# Nanobody substitutions against UPF0102 protein DBZ36_16145

The target was UPF0102 protein DBZ36_16145 from Alginatibacterium sediminis.

Target sequence: MRAEQQAARYLQGQGLTLVERNFSCRCGEIDIVARDQSVWVFAEVKFRSQQTFGGVDHAISKAKQRKIINTAEFYLHNKGLNINNLQIRFDAVLIENQEPRLRWLKNAFGG

Starting nanobody, numbered sequentially along the chain: DVQLQASGGGSVQAGGSLRLSCVASQNNIGDFMSGWYRQVPGSQRERVALIFNSRPSYAGSVEGRFTISRDNAKNSIYLQMNNLKPEDSAVYYCRAFGEDTYWGQGTQVTVSS

Modelled complex:
Amino acid sequence: MRAEQQAARYLQGQGLTLVERNFSCRCGEIDIVARDQSVWVFAEVKFRSQQTFGGVDHAISKAKQRKIINTAEFYLHNKGLNINNLQIRFDAVLIENQEPRLRWLKNAFGG
Amino acid sequence: DVQLQASGGGSVQAGGSLRLSCVASQNNIGDFMSGWYRQVPGSQRERVALIFNSRPSYAGSVEGRFTISRDNAKNSIYLQMNNLKPEDSAVYYCRAFGEDTYWGQGTQVTVSS
């Protein structure tokens, strides 16, 4: 996916460590798994041909947000981690055909 | 859809024990990561314990006192709660992580003294 690769490169350039891309399980899918220092970051990448108006809910449905959150919890537990001891953040990277072409929304949902 | 039914709550004195049960219908609970959450009125639900592939994890506040387990033959998960404290008083909910979020109905645990 070109948009996901662009998002991954952007986040890496901002200082995040990429851990994994395109994780999938019964609960759903996660486009990018990364670390921002001690924080586990789960990023959803959305490509839009038109600029998204309003907040993240207009770009990523509540149902999709829920699936991403559930999938992140599964991912971390399945890696042998104790989620109760972790700092977790859910971001969105919106890639659009109009300027600004990339918008990184930290803490876009889940919290 | 998975339907979850939680039971086993009640009132106990501090230091006492309770065992919560959560029975799943229709789907095999063993195919899902599952867990127990609790909620005090006016607060968000907090994660207490999770289990998947026989590996549990716990909130620090309950580690060493609570044990989550799963019995695939009975399609159930359990929470054994020992050395209960007044701070453990809450409504407890079981949860399964599937294609949707599945929650049981709450069961009240009240720890006095």

All structures and outcomes below were computed, and none was measured in an experiment.

## Step 1: F52Y

The binder's Phe52, in CDR2, rested against Phe74 on a target helix. With F52Y introduced, the predicted affinity for the target fell.

Tyr52 still met Phe74, but the binder lost its contacts from Phe32 to target Arg26 and from Glu99 to target Lys67. The added hydroxyl found no hydrogen-bond partner and may have suited this nonpolar contact poorly. Phe52 stayed.

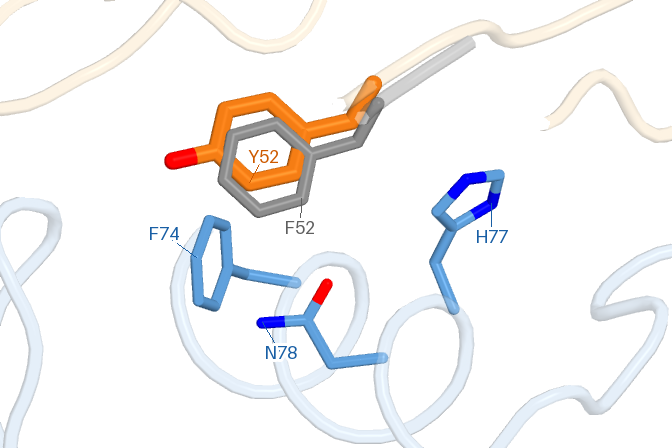
F52Y beside target Phe74, His77 and Asn78, with the old side chain gray, the new one orange and target residues blue. These views use one predicted model apiece and draw its polar contacts as dashes; the discussion ignores those that don't recur across predictions.

## Step 2: T101N

Thr101, in the binder's CDR3, hydrogen-bonded to Asn70 on a target helix. Against the working design, the predicted outcome for T101N was a wash.

Asn101 kept that bond, as another small polar side chain might. Elsewhere, the binder gained backbone bonds to target Arg26 and Asn70 and lost bonds to His77 and Lys67, changes that perhaps offset one another. The substitution was not kept.

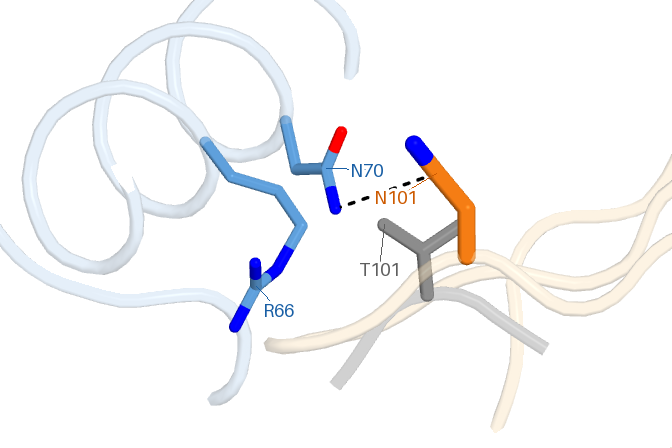
T101N near target Arg66 and Asn70.

## Step 3: R55Y

Arg55 in CDR2 lay against target His77 and Gly80, hydrogen-bonding to His77 and to the backbone of Leu81. Introducing R55Y brought a large decline in predicted binding.

The variant could not be placed reliably on the target. A rigid tyrosine probably could not replace arginine's long reach and several hydrogen-bond donors where the target helix gives way to a loop. Arg55 stayed.

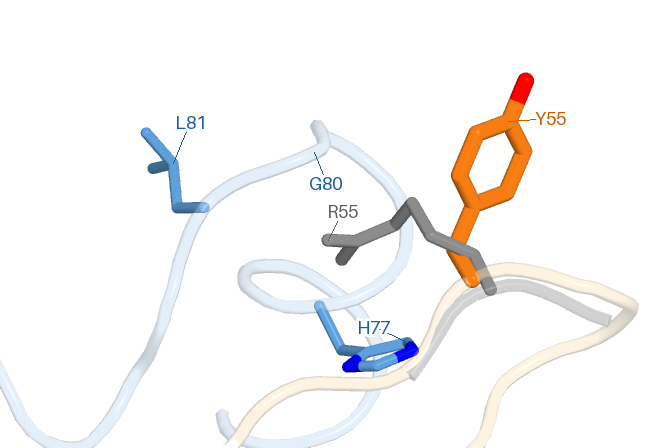
R55Y laid onto the earlier design's pose, with target His77, Gly80 and Leu81.

## Step 4: I51Q+Y58H+A59P

In CDR2, Ile51 grazed target His77, Tyr58 made backbone hydrogen bonds to target Asn82 and Asn84, and Ala59 brushed Asn84. The binder with I51Q+Y58H+A59P was predicted to underperform the working design by a wide margin.

No dependable complex emerged. Proline may have distorted the backbone next to those bonds, or glutamine may have unsettled a hydrophobic position, but the effects could not be separated. All three were dropped.

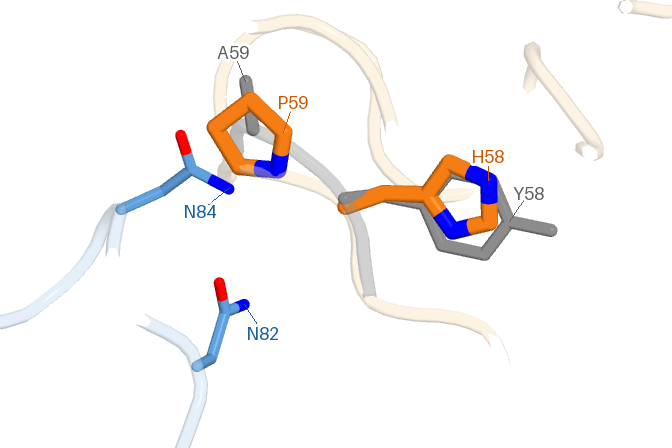
Y58H and A59P laid onto the earlier design's pose, with target Asn82 and Asn84.

## Step 5: G98D

Gly98 in CDR3 lay just within reach of the target loop residues Arg26 and Cys27. With G98D introduced, predicted affinity held steady.

Asp98 made a backbone hydrogen bond to target Asn70, and binder Glu99 settled against Cys27 and Lys67 while losing its backbone bond to the latter. The new carboxylate formed no salt bridge with Arg26, which may explain the lack of benefit. The working design was unchanged.

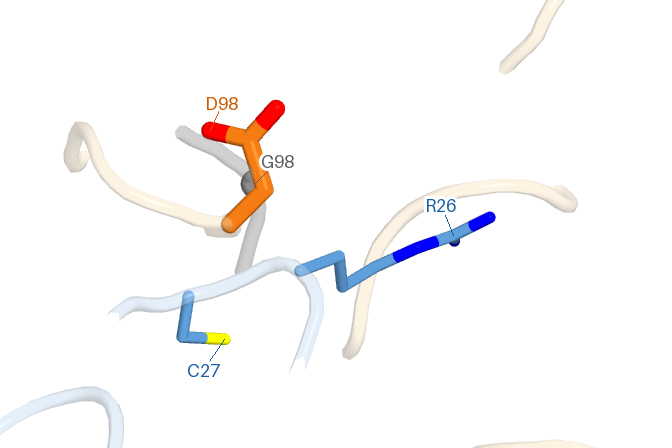
G98D near target Arg26 and Cys27.

## Step 6: Y58N

The binder's Tyr58 bonded to target Asn82 and Asn84 through backbone hydrogen bonds. The predicted outcome for Y58N, relative to the working design, was a heavy loss.

The binding mode became uncertain. Backbone bonds alone did not explain such sensitivity to the side chain, though the tyrosine might have helped hold this stretch in position. Tyr58 stayed.

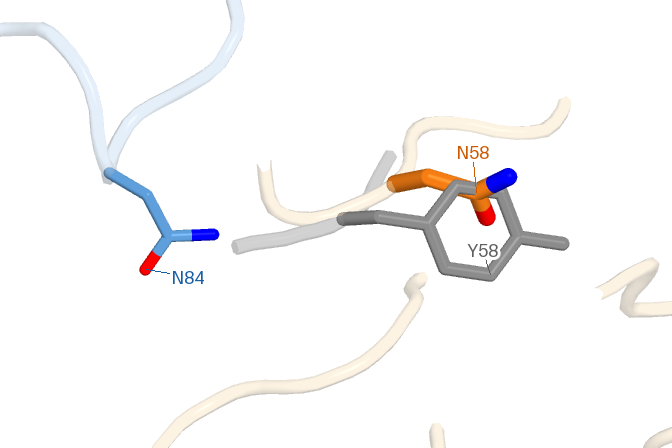
Y58N near target Asn84.

## Step 7: G98Y

Binder Gly98 had only marginal contact with target Arg26 and Cys27. Introducing G98Y gave a decline in predicted binding.

Tyr98 lay against both residues and hydrogen-bonded to Arg26. However, binder Phe32 lost Arg26, and Ser57 lost its bond to target His77. Those losses had also accompanied the neutral G98D, so the bulk of the ring seemed a likelier cause. It was discarded.

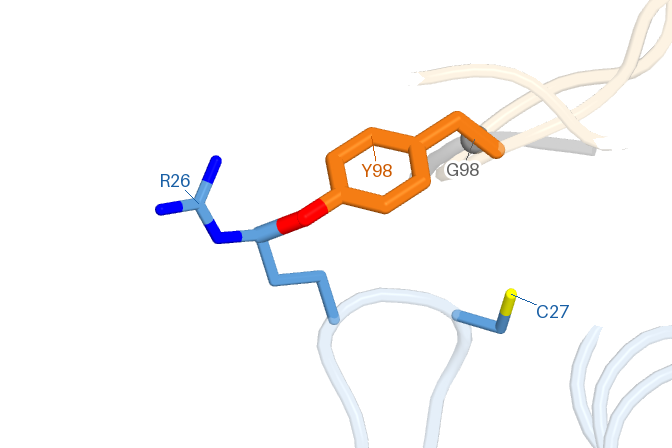
G98Y beside target Arg26 and Cys27.

## Step 8: Y58W

This step returned to Tyr58 and its backbone bonds with target Asn82 and Asn84. The binder with Y58W was predicted to fall far short of the working design.

No convincing placement was found. Since both a smaller amide and a larger ring had fared badly, the position seemed to depend on tyrosine's particular shape more than on aromaticity alone. Tyr58 was retained.

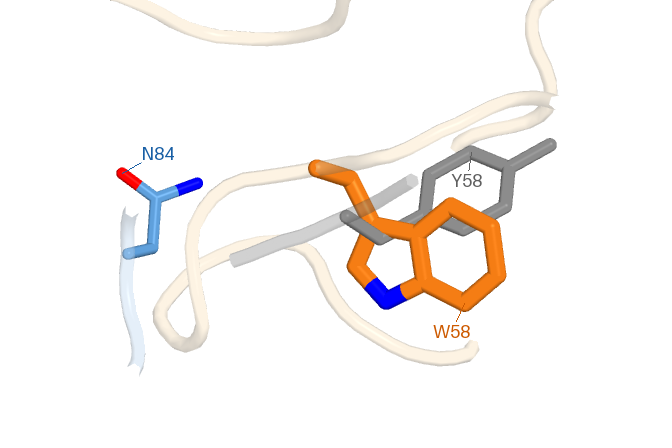
Y58W near target Asn84.

## Step 9: S57T+G98D+E99D

Ser57 in CDR2 hydrogen-bonded to target His77 and touched Asn82. In CDR3, Gly98 skimmed target Arg26 and Cys27, and Glu99 made a backbone bond to Lys67. With S57T+G98D+E99D introduced, predicted affinity rose.

Thr57 kept only the Asn82 contact. Asp98 and Asp99 both formed backbone bonds to target Asn70, and Asp99 nestled against Cys27 and Lys67. Binder Phe52 also reached target His77, and Phe97 reached Phe74. CDR3 may have seated better along the helix, but no single substitution could be credited, and G98D alone had been neutral. This variant became the working design.

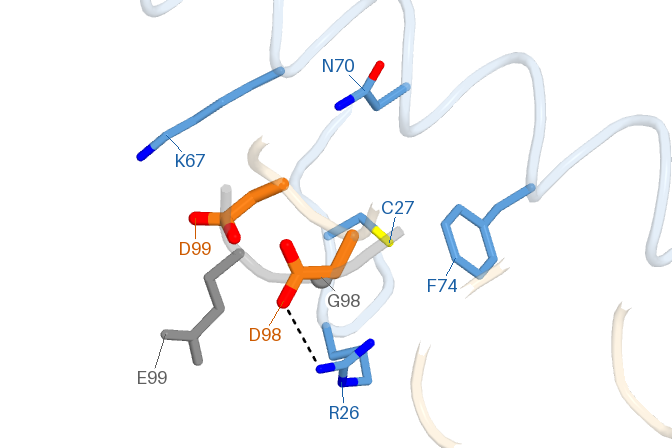
E99D and G98D among target Arg26, Cys27, Lys67, Asn70 and Phe74.

## Step 10: D99G

The binder's Asp99 sat against target Cys27 and Lys67, with a backbone bond to Asn70. Measured against the working design's prediction, the outcome for D99G was a large loss.

The complex was no longer modelled with confidence. Glycine removed the whole side chain and added backbone freedom, which probably loosened the CDR3 turn. Asp99 stayed.

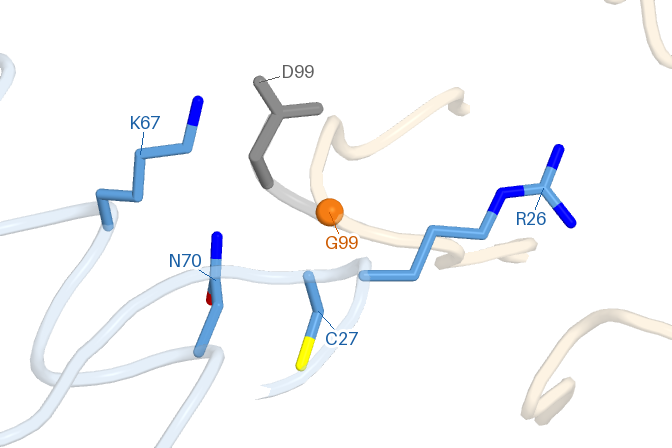
D99G near target Arg26, Cys27, Lys67 and Asn70.

## Step 11: R55K

Binder Arg55 still lay against target His77 and Gly80 and bonded to the backbones of His77 and Leu81. Introducing R55K produced a decline in predicted binding.

Lys55 retained only a backbone bond to His77, and the aromatic contacts gained in step 9 disappeared. Positive charge was apparently not enough. As the tyrosine variant had also suggested, the site seemed to need arginine's broad guanidinium group, so Arg55 was kept.

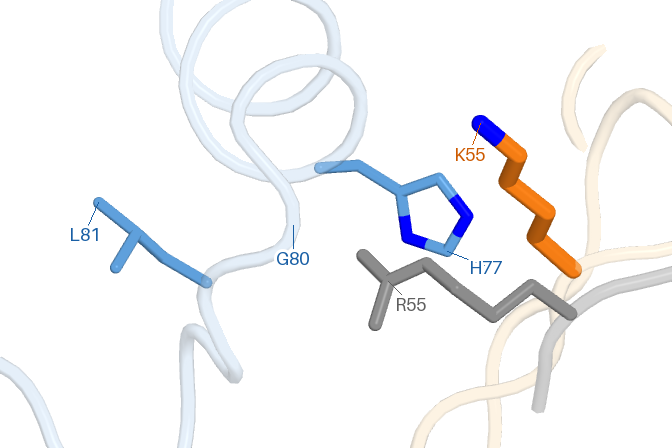
R55K beside target His77, Gly80 and Leu81.

## Step 12: Y58S+F97M+D98Y

Binder Tyr58 now had a backbone bond to target Asn82. In CDR3, Phe97 covered target Asn70, Glu73 and Phe74, and Asp98 had a backbone bond to Asn70. The binder with Y58S+F97M+D98Y was predicted to underperform the working design.

Ser58 kept the Asn82 bond, so tyrosine was not essential to the pose in this setting. Met97 lost Glu73, Tyr98 leaned on Arg26, and binder Asp99 lost its hold on Cys27, Lys67 and Asn70. A displaced CDR3 was a plausible cause, though the blame could not be assigned to one substitution. None was kept.

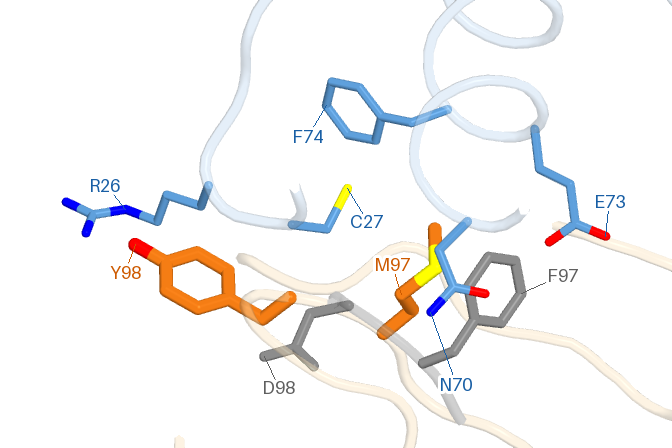
F97M and D98Y among target Arg26, Cys27, Asn70, Glu73 and Phe74.

## Step 13: D99A

Binder Asp99 remained against target Cys27 and Lys67, backbone-bonded to Asn70. With D99A introduced, predicted affinity rose.

Ala99 preserved all of these contacts, although binder Phe52 slipped away from target His77. The carboxylate had made no salt bridge with Lys67 and appeared dispensable. A methyl group probably filled the space without the cost of burying a charge, while restraining the backbone more than glycine could. D99A joined the working design.

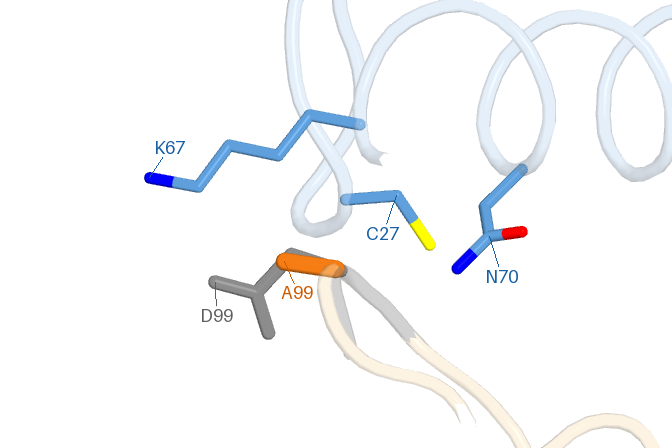
D99A beside target Cys27, Lys67 and Asn70.

## Step 14: T101N

Binder Thr101 still hydrogen-bonded to target Asn70, now next to an altered CDR3. The predicted outcome for T101N, compared with the working design, was a gain.

Asn101 maintained the bond. Binder Tyr58 recovered its backbone bond to target Asn84, while Phe97 lost Phe74. The same substitution had been neutral in step 2, so its value seemed to depend on the intervening changes, in a way the local contacts did not explain. It was carried forward.

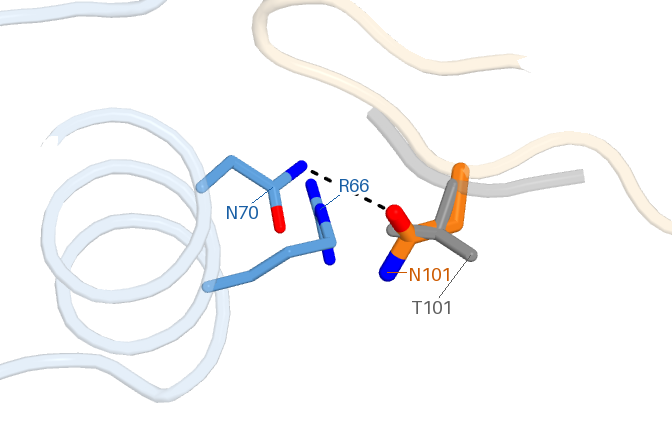
T101N near target Arg66 and Asn70.

## Step 15: D100E

Asp100 in CDR3 only grazed Arg66 and Asn70 on the target helix. Introducing D100E gave no real shift in predicted binding.

The longer Glu100 reached Arg66 and formed a salt bridge. Such pairs at the edge of an interface often gain little over contact with water, which may have been the case here. Asp100 stayed.

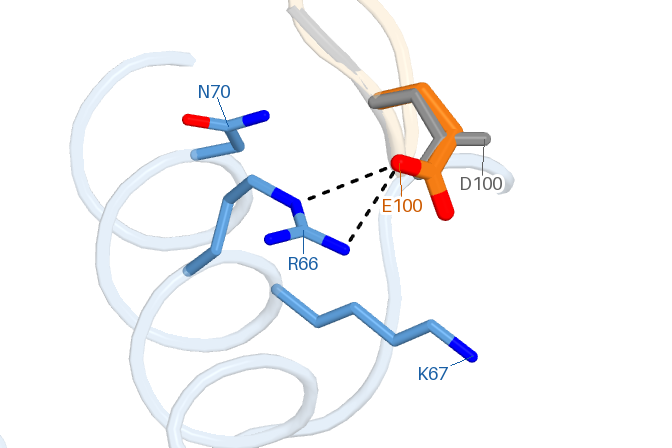
D100E beside target Arg66, Lys67 and Asn70.

## Step 16: D31T

Asp31 in CDR1 made a backbone hydrogen bond to target Arg26. The binder with D31T was predicted to roughly match the working design.

Thr31 made the same bond, and binder Met33 picked up a contact with target Glu73. The side chain at 31, including its charge, probably mattered little to this backbone interaction. The substitution was not adopted.

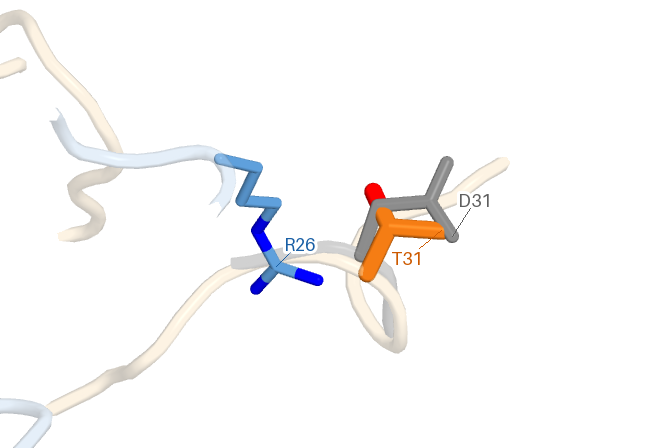
D31T near target Arg26.

## Step 17: I51L+T57N+A99R

Binder Ile51 brushed target His77, and Thr57 rested on Asn82. Ala99 sat against target Cys27 and Lys67 with its backbone bond to Asn70. With I51L+T57N+A99R introduced, predicted affinity fell sharply.

The variant had no well-defined position on the target. Arg99 was a suspect, since it put a long cation near target Arg26 and Lys67, but the CDR2 substitutions could also have contributed. All were dropped.

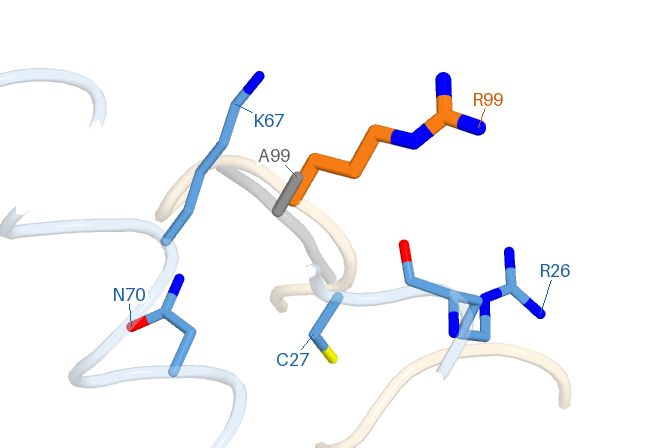
A99R laid onto the earlier design's pose, with target Arg26, Cys27, Lys67 and Asn70.

## Step 18: D98Y

The binder's Asp98 made a backbone bond to target Asn70. The predicted outcome for D98Y, set against the working design, was a loss.

Tyr98 kept the bond and added contacts with target Cys27 and Phe74. In exchange, binder Asp31 lost its bond to Arg26, Tyr58 lost its bond to Asn84, and Ala99 left Lys67. Consistent with step 7, the ring seemed to gain local contact at the expense of the wider fit. Asp98 stayed.

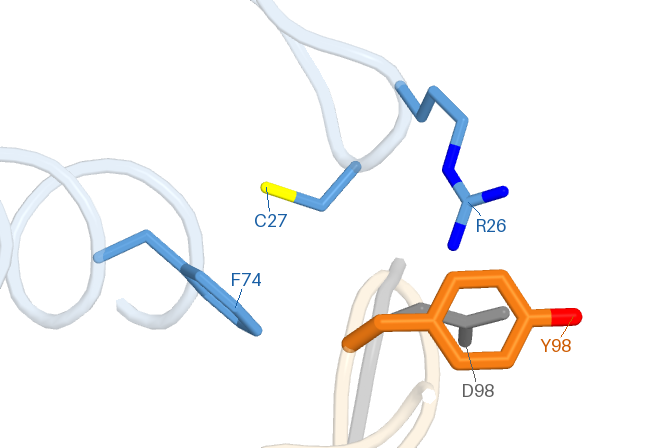
D98Y among target Arg26, Cys27 and Phe74.

## The final design and what the target favors

The best design came from step 14 and carried S57T+G98D+E99A+T101N. It was predicted to bind far better than the starting nanobody, with a confidently modelled interface.

Final sequence: DVQLQASGGGSVQAGGSLRLSCVASQNNIGDFMSGWYRQVPGSQRERVALIFNSRPTYAGSVEGRFTISRDNAKNSIYLQMNNLKPEDSAVYYCRAFDADNYWGQGTQVTVSS

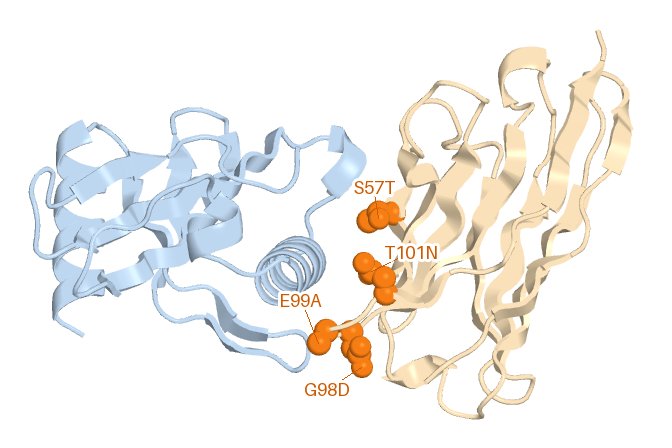
The final complex, with the target pale blue, the binder pale orange and side chains that differ from the start as orange spheres.

The predictions favored a binder that followed the target helix from Lys67 to His77 and gripped the loop beyond it. Target Asn70 was the polar hub, bonding to binder Arg95, Asn101 and the backbone at 98 and 99. Target Glu73 formed salt bridges with binder Arg47 and Arg95 and touched Phe97, while binder Met33 and Phe52 gave target Phe74 nonpolar partners. Of these, positions 33, 47 and 95 were never varied, so their importance was inferred from contacts alone.

In CDR2, the predictions favored phenylalanine at 52, arginine at 55 for target His77, Gly80 and Leu81, and tyrosine at 58 beside target Asn82 and Asn84. Threonine at 57 was compatible but never tested alone. In CDR3, they favored compact residues: aspartate or glycine at 98, alanine at 99 and, in that setting, asparagine at 101.

They disfavored tyrosine at 52 or 98, lysine or tyrosine at 55, asparagine or tryptophan at 58, and glycine at 99. An added salt bridge to target Arg66 brought no clear predicted benefit, and new contacts were no guarantee of a better design.